# Antibody mutations against a Clostridium ABM domain

The target is an ABM domain-containing protein from Clostridium, possibly a single domain of it.

Target sequence: MIIITAKSIVKQDKIDEFINLAKELVKKSVKESGCISYNLYQDINYENMFTFIEEWESKKAIKSHNDSDHFKTIVPELEKLREKSADINLYKKI

Starting antibody Fv: VH: QVQLQESGPELVKPGASVKISCKASGYNIDDSKMSWVKQSNGKSLEWIGIIFPEFGIINYNQKFKGKATLTVDQASSTAYMQLNSLTSEDSAVYYCVRIDTKKNNRIYWGQGTTLTVSS VL: DIVLTQSPSSIYASLGERVTLTCKASQDVGGNLNWFQQKPGKSPKTLIYRTTNLADGVPSRFSGGGSGQDYSLTISSLEFEDIGIYYCLQDKGMTFTFGGGTRLEIK

This is the structural model for those sequences.
Amino acid sequence: MIIITAKSIVKQDKIDEFINLAKELVKKSVKESGCISYNLYQDINYENMFTFIEEWESKKAIKSHNDSDHFKTIVPELEKLREKSADINLYKKI
Amino acid sequence: QVQLQESGPELVKPGASVKISCKASGYNIDDSKMSWVKQSNGKSLEWIGIIFPEFGIINYNQKFKGKATLTVDQASSTAYMQLNSLTSEDSAVYYCVRIDTKKNNRIYWGQGTTLTVSS
Amino acid sequence: DIVLTQSPSSIYASLGERVTLTCKASQDVGGNLNWFQQKPGKSPKTLIYRTTNLADGVPSRFSGGGSGQDYSLTISSLEFEDIGIYYCLQDKGMTFTFGGGTRLEIK
Repeated sequence: MIIITAKSIVKQDKIDEFINLAKELVKKSVKESGCISYNLYQDINYENMFTFIEEWESKKAIKSHNDSDHFKTIVPELEKLREKSADINLYKKI
Repeated sequence: QVQLQESGPELVKPGASVKISCKASGYNIDDSKMSWVKQSNGKSLEWIGIIFPEFGIINYNQKFKGKATLTVDQASSTAYMQLNSLTSEDSAVYYCVRIDTKKNNRIYWGQGTTLTVSS
Repeated sequence: DIVLTQSPSSIYASLGERVTLTCKASQDVGGNLNWFQQKPGKSPKTLIYRTTNLADGVPSRFSGGGSGQDYSLTISSLEFEDIGIYYCLQDKGMTFTFGGGTRLEIK
């Protein structure tokens, strides 16, 4: 099991657009083989800060996700809405 | 010992694309993160992006989105960076940088690829 | 993005002198702080990785230290071959950022 966290700081005037696109990514990603969970979270203190928390069965499942049509279509549009590069971290369950 | 070999110098025309290679000698590229760095005029260092081939994850500096594309060929242990729509501002030395995730994130630099975009 | 602030920007020091460079990160980098040297016309050479680890072939007069946001590189006894520019670099997660560099010259 592999955990990915991807934190985004979104342009203040693009928050609603980010949420709409990100929810579509979540909806499609949870249906993928090897996806244990895929959720979007908003920071309690900062309305423009969001984190995807993803759980995957294997690195193969992650590679398939990154090659998927919904990833390739939606993620570039999400990137345009951020203020800076995503903060991406990977974890294994102990 | 030298562990990274970049492709040789490139002289190209504005508007063209170039693909720079970085081969990891003696190591599996899946044991690495591969980062790319631009150095202009022998001074300014700018991070372009990083690829983690084991997971297929790529992260770009926002400045280089649409300009740079990072890929790997795992069979040959080679990382690639393609630069598109070249202008004179893209003239620089480009380094590949290997972070060895199996050896406490040791950092190795390629020898650099000089790119000259003639106006 | 994590910002690295190096100081001083330049050092003029005598042979045999102890020299210390500092690098302050805008947030905790968890010891993912590295130092490299670049000489004119040459590719960068890693000196220290993960705060304290000496890279292969680097003389023992080089040492690194620090934690959290505050890091240092020390040259215990300056030699003529140590002339060049020194940079700190953080590689936490899936990003790379650089300090502005410290130019080291011999009086």

The site spans helical residues (Lys59, Ile62, Lys63, Asn66, Asp67, Glu79), a loop from Arg82 to Ala86, and a strand from Asp87 to Leu90. Target residues have no prefix, while H: and L: mark the antibody's heavy and light chains, each numbered sequentially.

However plausible, all structures and binding effects here are computed, not measured. Each candidate is compared with the baseline, the best design so far.

## H:Thr101Ile

H:Thr101, in CDR-H3, has no steady target contact. H:Thr101Ile vs. the baseline in predicted binding: advantage to the baseline. The candidate has no reliable pose, so contacts cannot explain the loss.

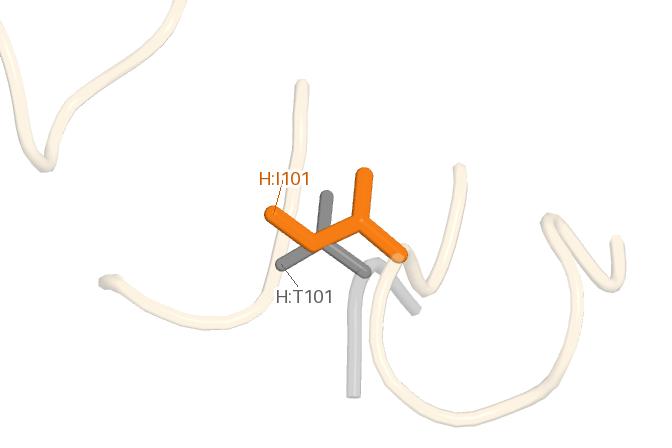
H:Thr101Ile, with the old side chain gray and the new one orange; target residues, blue in other close-ups, are too distant to appear. Each close-up shows one of several predicted models, with close polar atoms joined by dashes; the text counts only contacts that most of the models share.

## H:Asn59Trp

H:Asn59, in CDR-H2, hydrogen-bonds to the Ala86 backbone and rests against Ile88. When H:Asn59Trp is introduced, predicted binding is greatly weakened. No convincing pose emerges. The bulky indole probably cannot reproduce the small amide's fit against the backbone.

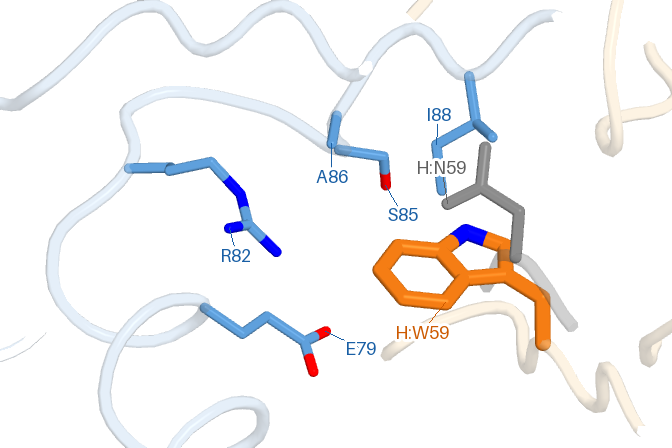
H:Asn59Trp with target Glu79, Arg82, Ser85, Ala86 and Ile88.

## H:Phe55Val and H:Gly56Ser

In CDR-H2, H:Phe55 lies against Ile2, Lys59, Ile62 and Leu90, and both it and H:Gly56 make backbone hydrogen bonds to Asn66. Flagging this pair: predicted to bind more tightly, it becomes the baseline.

H:Val55 keeps Lys59, Ile62 and Asn66 but gives up Ile2 and Leu90. H:Ser56 trades the Asn66 bond for one to Asp67 and meets Lys63. Elsewhere, contacts with Leu90 and Glu79 lapse, and H:Lys102 nears the like-charged Lys59. A closer fit to the helix may outweigh these costs, though this candidate cannot separate the two mutations.

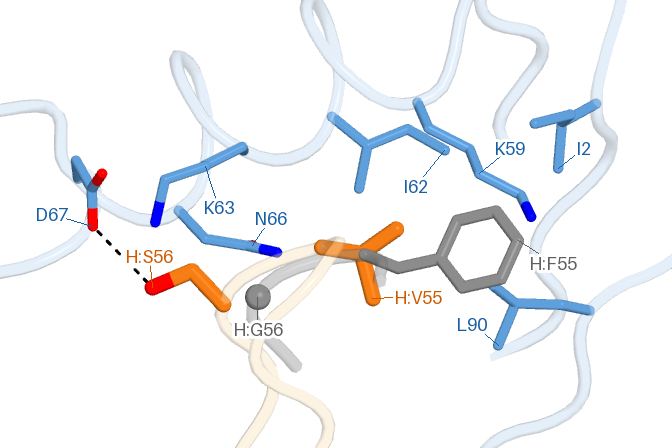
H:Phe55Val and H:Gly56Ser with target Ile2, Lys59, Ile62, Lys63, Asn66, Asp67 and Leu90.

## L:Gly93Leu

L:Gly93, in CDR-L3, grazes Ile88 and Asn89. L:Gly93Leu vs. the baseline: a large predicted advantage to the baseline. The pose becomes uncertain. Glycine likely lets the loop approach the target strand too closely for a leucine side chain to fit.

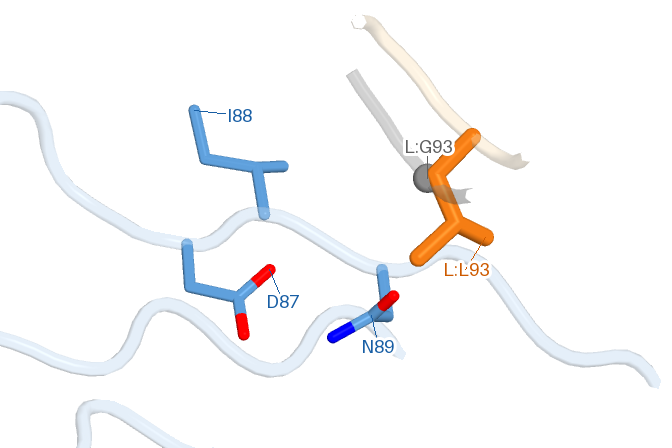
L:Gly93Leu with target Asp87, Ile88 and Asn89.

## H:Asp30Asn

H:Asp30, in CDR-H1, makes no lasting target contact. With H:Asp30Asn, predicted binding is essentially unchanged, and the baseline stays. Asparagine also stays clear of the target, so this charge seems to matter little.

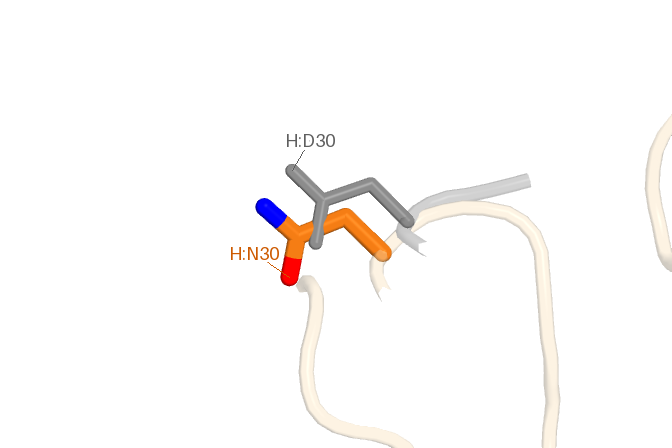
H:Asp30Asn, with no target residue near enough to draw.

## H:Arg106Gln

H:Arg106, in CDR-H3, has no persistent contact with the target. Flagging H:Arg106Gln: predicted to be tighter, and carried forward.

Glutamine makes no steady contact either. However, H:Asn59 now packs against Ile88, H:Gln62 and H:Lys65 regain contacts with Glu79, and L:Met94 loses a backbone bond to Ile88. The benefit appears indirect, perhaps from lower positive charge or altered seating of the antibody.

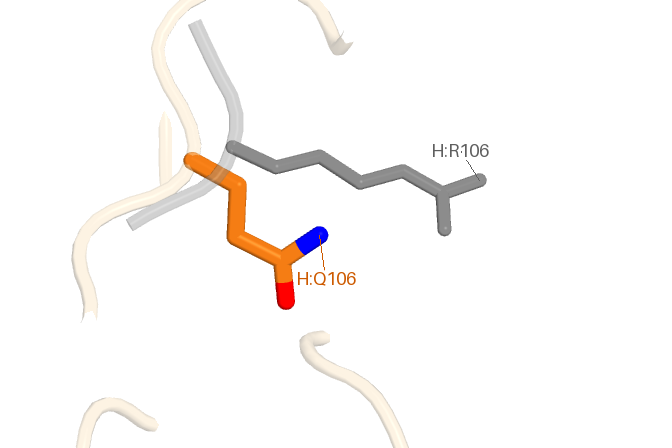
H:Arg106Gln, with no target residue within drawing range.

## H:Asn59Asp

H:Asn59 still engages the Ala86 backbone and Ile88. H:Asn59Asp vs. the baseline in modelled binding: the baseline wins by a wide margin. No dependable pose is found. Aspartate matches asparagine in size but is charged and cannot donate a hydrogen bond, suggesting that the amide chemistry matters.

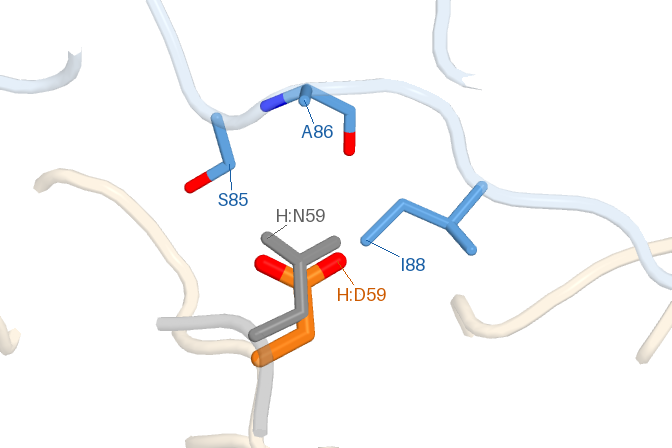
H:Asn59Asp with target Ser85, Ala86 and Ile88.

## H:Ser56Thr and H:Asn59Ile

H:Ser56 bonds to Asp67, while H:Asn59 meets Ala86 and Ile88. When both mutations are introduced, predicted binding falls sharply. The pose is unresolved, and neither mutation can be singled out, although losing the amide would fit the earlier results at H:59.

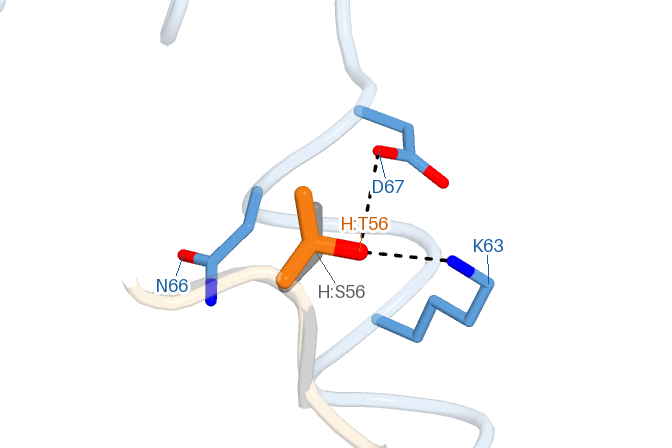
H:Ser56Thr, one of the pair, with target Lys63, Asn66 and Asp67.

## H:Ser56Gly

This mutation removes the hydroxyl that bonds to Asp67. Flagging H:Ser56Gly: expected to be looser than the baseline.

Glycine only brushes Lys63 and Asn66. H:Gln62 gains a backbone bond to Ser85, but H:Asn59 and L:Gly93 lose their contacts with Ile88. The serine probably anchors the loop to the helix, helping to position the rest of the interface.

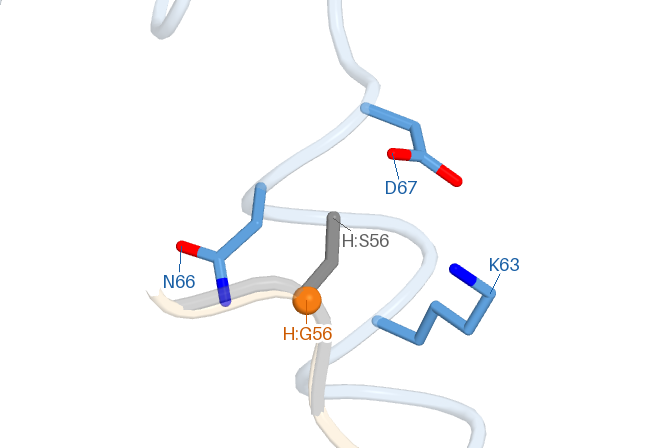
H:Ser56Gly with target Lys63, Asn66 and Asp67.

## H:Glu54Ile

H:Glu54, in CDR-H2, lies along Lys59 and forms a salt bridge with it. H:Glu54Ile vs. the baseline: the prediction favors the baseline. Isoleucine still touches Lys59 but cannot pair with its charge, which likely explains the loss.

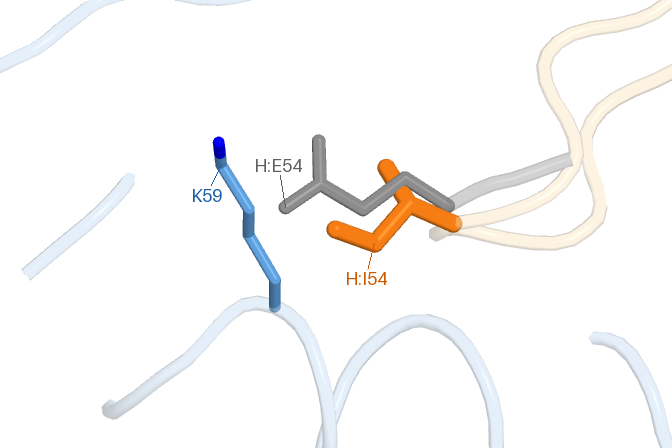
H:Glu54Ile with target Lys59.

## L:Thr95Val

L:Thr95, in CDR-L3, makes only glancing contact with Ala86. Introducing L:Thr95Val leaves predicted binding about the same, and it is not kept. The similarly sized valine merely skims Ser85 and Ala86, suggesting that the hydroxyl contributes little.

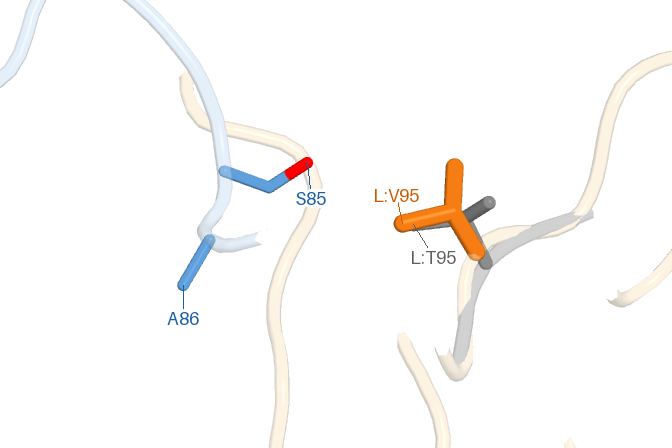
L:Thr95Val with target Ser85 and Ala86.

## H:Val55Phe and H:Ser56Gly

These mutations restore the starting residues. H:Val55 contacts Lys59, Ile62 and Asn66, and H:Ser56 bonds to Asp67. Flagging the pair: predicted to be far looser than the baseline.

Phenylalanine reaches Leu90 again, glycine bonds to Asn66 instead of Asp67, and H:Gln74 gains a bond to Lys63. The drop exceeds that for H:Ser56Gly alone, implying that valine suits this spot better despite touching less of the target.

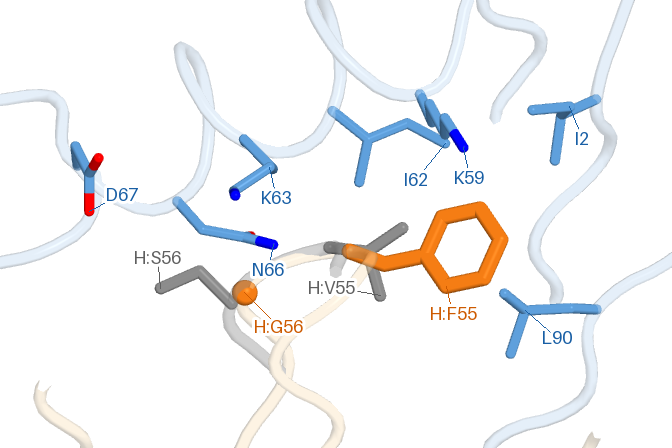
H:Val55Phe and H:Ser56Gly with target Ile2, Lys59, Ile62, Lys63, Asn66, Asp67 and Leu90.

## H:Val55Thr

H:Val55 sits against Lys59 and Ile62, with its backbone bonded to Asn66. H:Val55Thr vs. the baseline in computed binding: a large advantage to the baseline.

Threonine keeps those contacts, but H:Ile57 shifts from Ile88 to Ile62, and H:Asn59 loses Ala86 and Ile88. New bonds from H:Gln62 and H:Lys65 to Ser85 do not appear to compensate. A hydroxyl is probably unwelcome on this nonpolar patch. Taken with the phenylalanine result, the position seems to prefer a compact hydrophobic group.

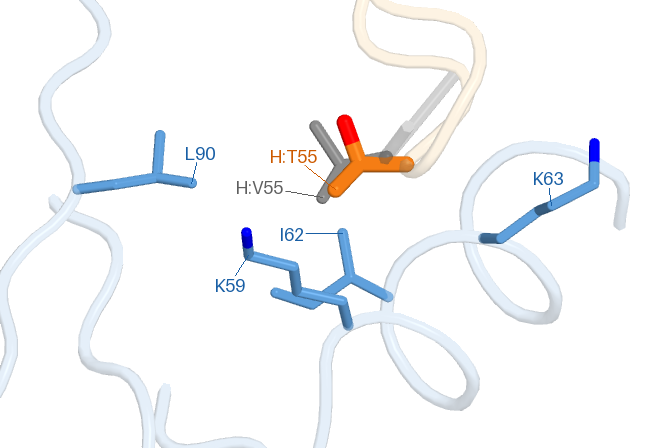
H:Val55Thr with target Lys59, Ile62, Lys63 and Leu90.

## H:Pro53Gln

H:Pro53, in CDR-H2, lightly touches Lys63. When H:Pro53Gln is introduced, modelled binding hardly changes, so proline stays. Glutamine is equally peripheral, and a new backbone bond from L:Gly93 to Asn89 brings no evident benefit.

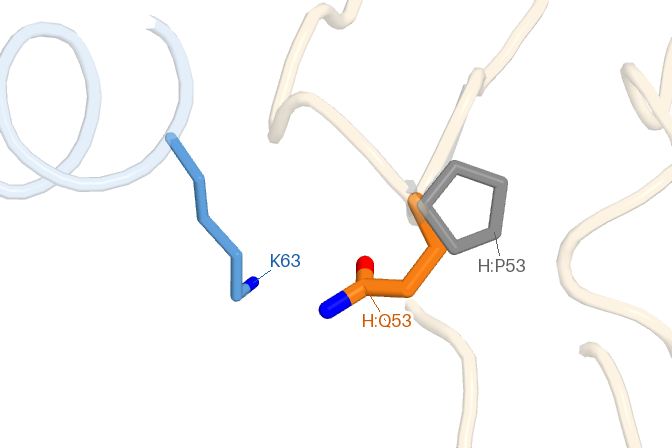
H:Pro53Gln with target Lys63.

## L:Lys92Asn

L:Lys92, in CDR-L3, just reaches Asn89. Flagging L:Lys92Asn: probably looser than the baseline, by prediction.

Asparagine makes the same faint contact. Meanwhile H:Asn59 loses Ala86 and Ile88, and H:Gln62 switches from the Glu79 backbone to that of Ser85. This rearrangement may account for the loss, though local contacts do not reveal its cause.

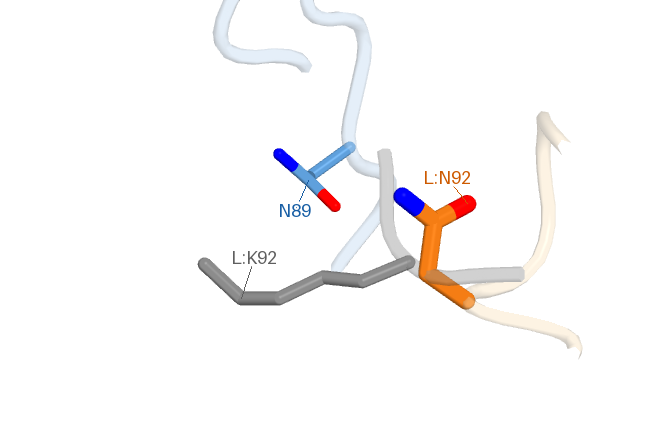
L:Lys92Asn with target Asn89.

## L:Thr95Ile

L:Thr95 sits at the fringe of Ala86. L:Thr95Ile vs. the baseline in predicted binding: advantage to the candidate, which becomes the baseline.

Isoleucine packs against Ser85 and Asp87, and L:Gly93 gains a backbone bond to Asn89. Since valine made no clear difference, the extra reach probably matters more than hydrophobicity alone.

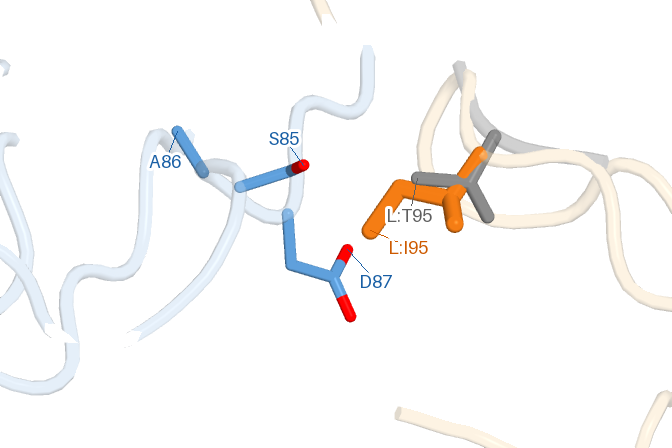
L:Thr95Ile with target Ser85, Ala86 and Asp87.

## H:Ser56Gln and L:Met94Ile

H:Ser56 now bonds to both Lys63 and Asp67, while L:Met94, in CDR-L3, leans on Ile88. With both mutations introduced, predicted binding is much weaker. No trustworthy pose results. Glutamine may be too long, or branched isoleucine may fit worse than flexible methionine, but their effects cannot be separated.

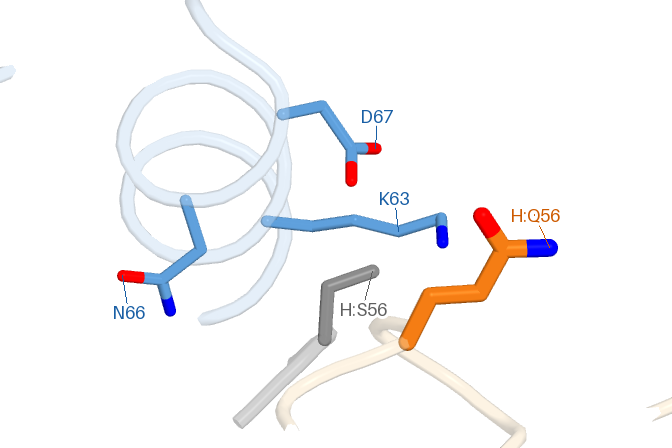
H:Ser56Gln, laid onto the earlier design's pose, with target Lys63, Asn66 and Asp67.

## The resulting design

The best design carries H:Phe55Val, H:Gly56Ser, H:Arg106Gln and L:Thr95Ile. It is predicted to bind far better than the start, with moderate confidence in the modelled interface.

Final sequence: VH: QVQLQESGPELVKPGASVKISCKASGYNIDDSKMSWVKQSNGKSLEWIGIIFPEVSIINYNQKFKGKATLTVDQASSTAYMQLNSLTSEDSAVYYCVRIDTKKNNQIYWGQGTTLTVSS VL: DIVLTQSPSSIYASLGERVTLTCKASQDVGGNLNWFQQKPGKSPKTLIYRTTNLADGVPSRFSGGGSGQDYSLTISSLEFEDIGIYYCLQDKGMIFTFGGGTRLEIK

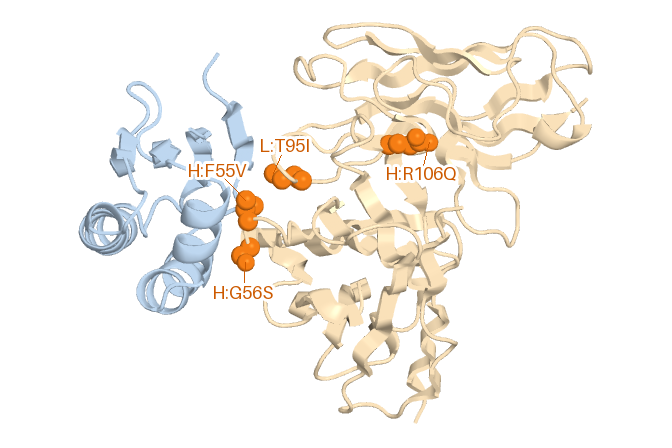
The final complex, with the target pale blue, the antibody pale orange and side chains that differ from the start as orange spheres.

## What this target wants

Along the helix, the predictions favor an acidic H:54 against Lys59, a compact hydrophobic valine at H:55 against Ile62, and serine at H:56 bonding to Lys63 and Asp67.

At the loop and strand, they favor asparagine at H:59 for the Ala86 backbone, glycine at L:93 beside Ile88 and Asn89, and isoleucine at L:95, long enough to pack on Ser85 and Asp87. H:Ile57 and L:Met94 also cover Ile88. Framework residues complete the interface, with H:Tyr60 and H:Gln62 bonding to the loop and H:Lys65 pairing with Glu79, though none of these five is tested alone.

The predictions argue against replacing H:Asn59, adding bulk at L:93, placing an aromatic or polar group at H:55, or removing the H:54 charge or H:56 hydroxyl. Residues with little or no contact also count: glutamine is favored over arginine at H:106, while H:Thr101 and L:Lys92 fare better than the replacements tried.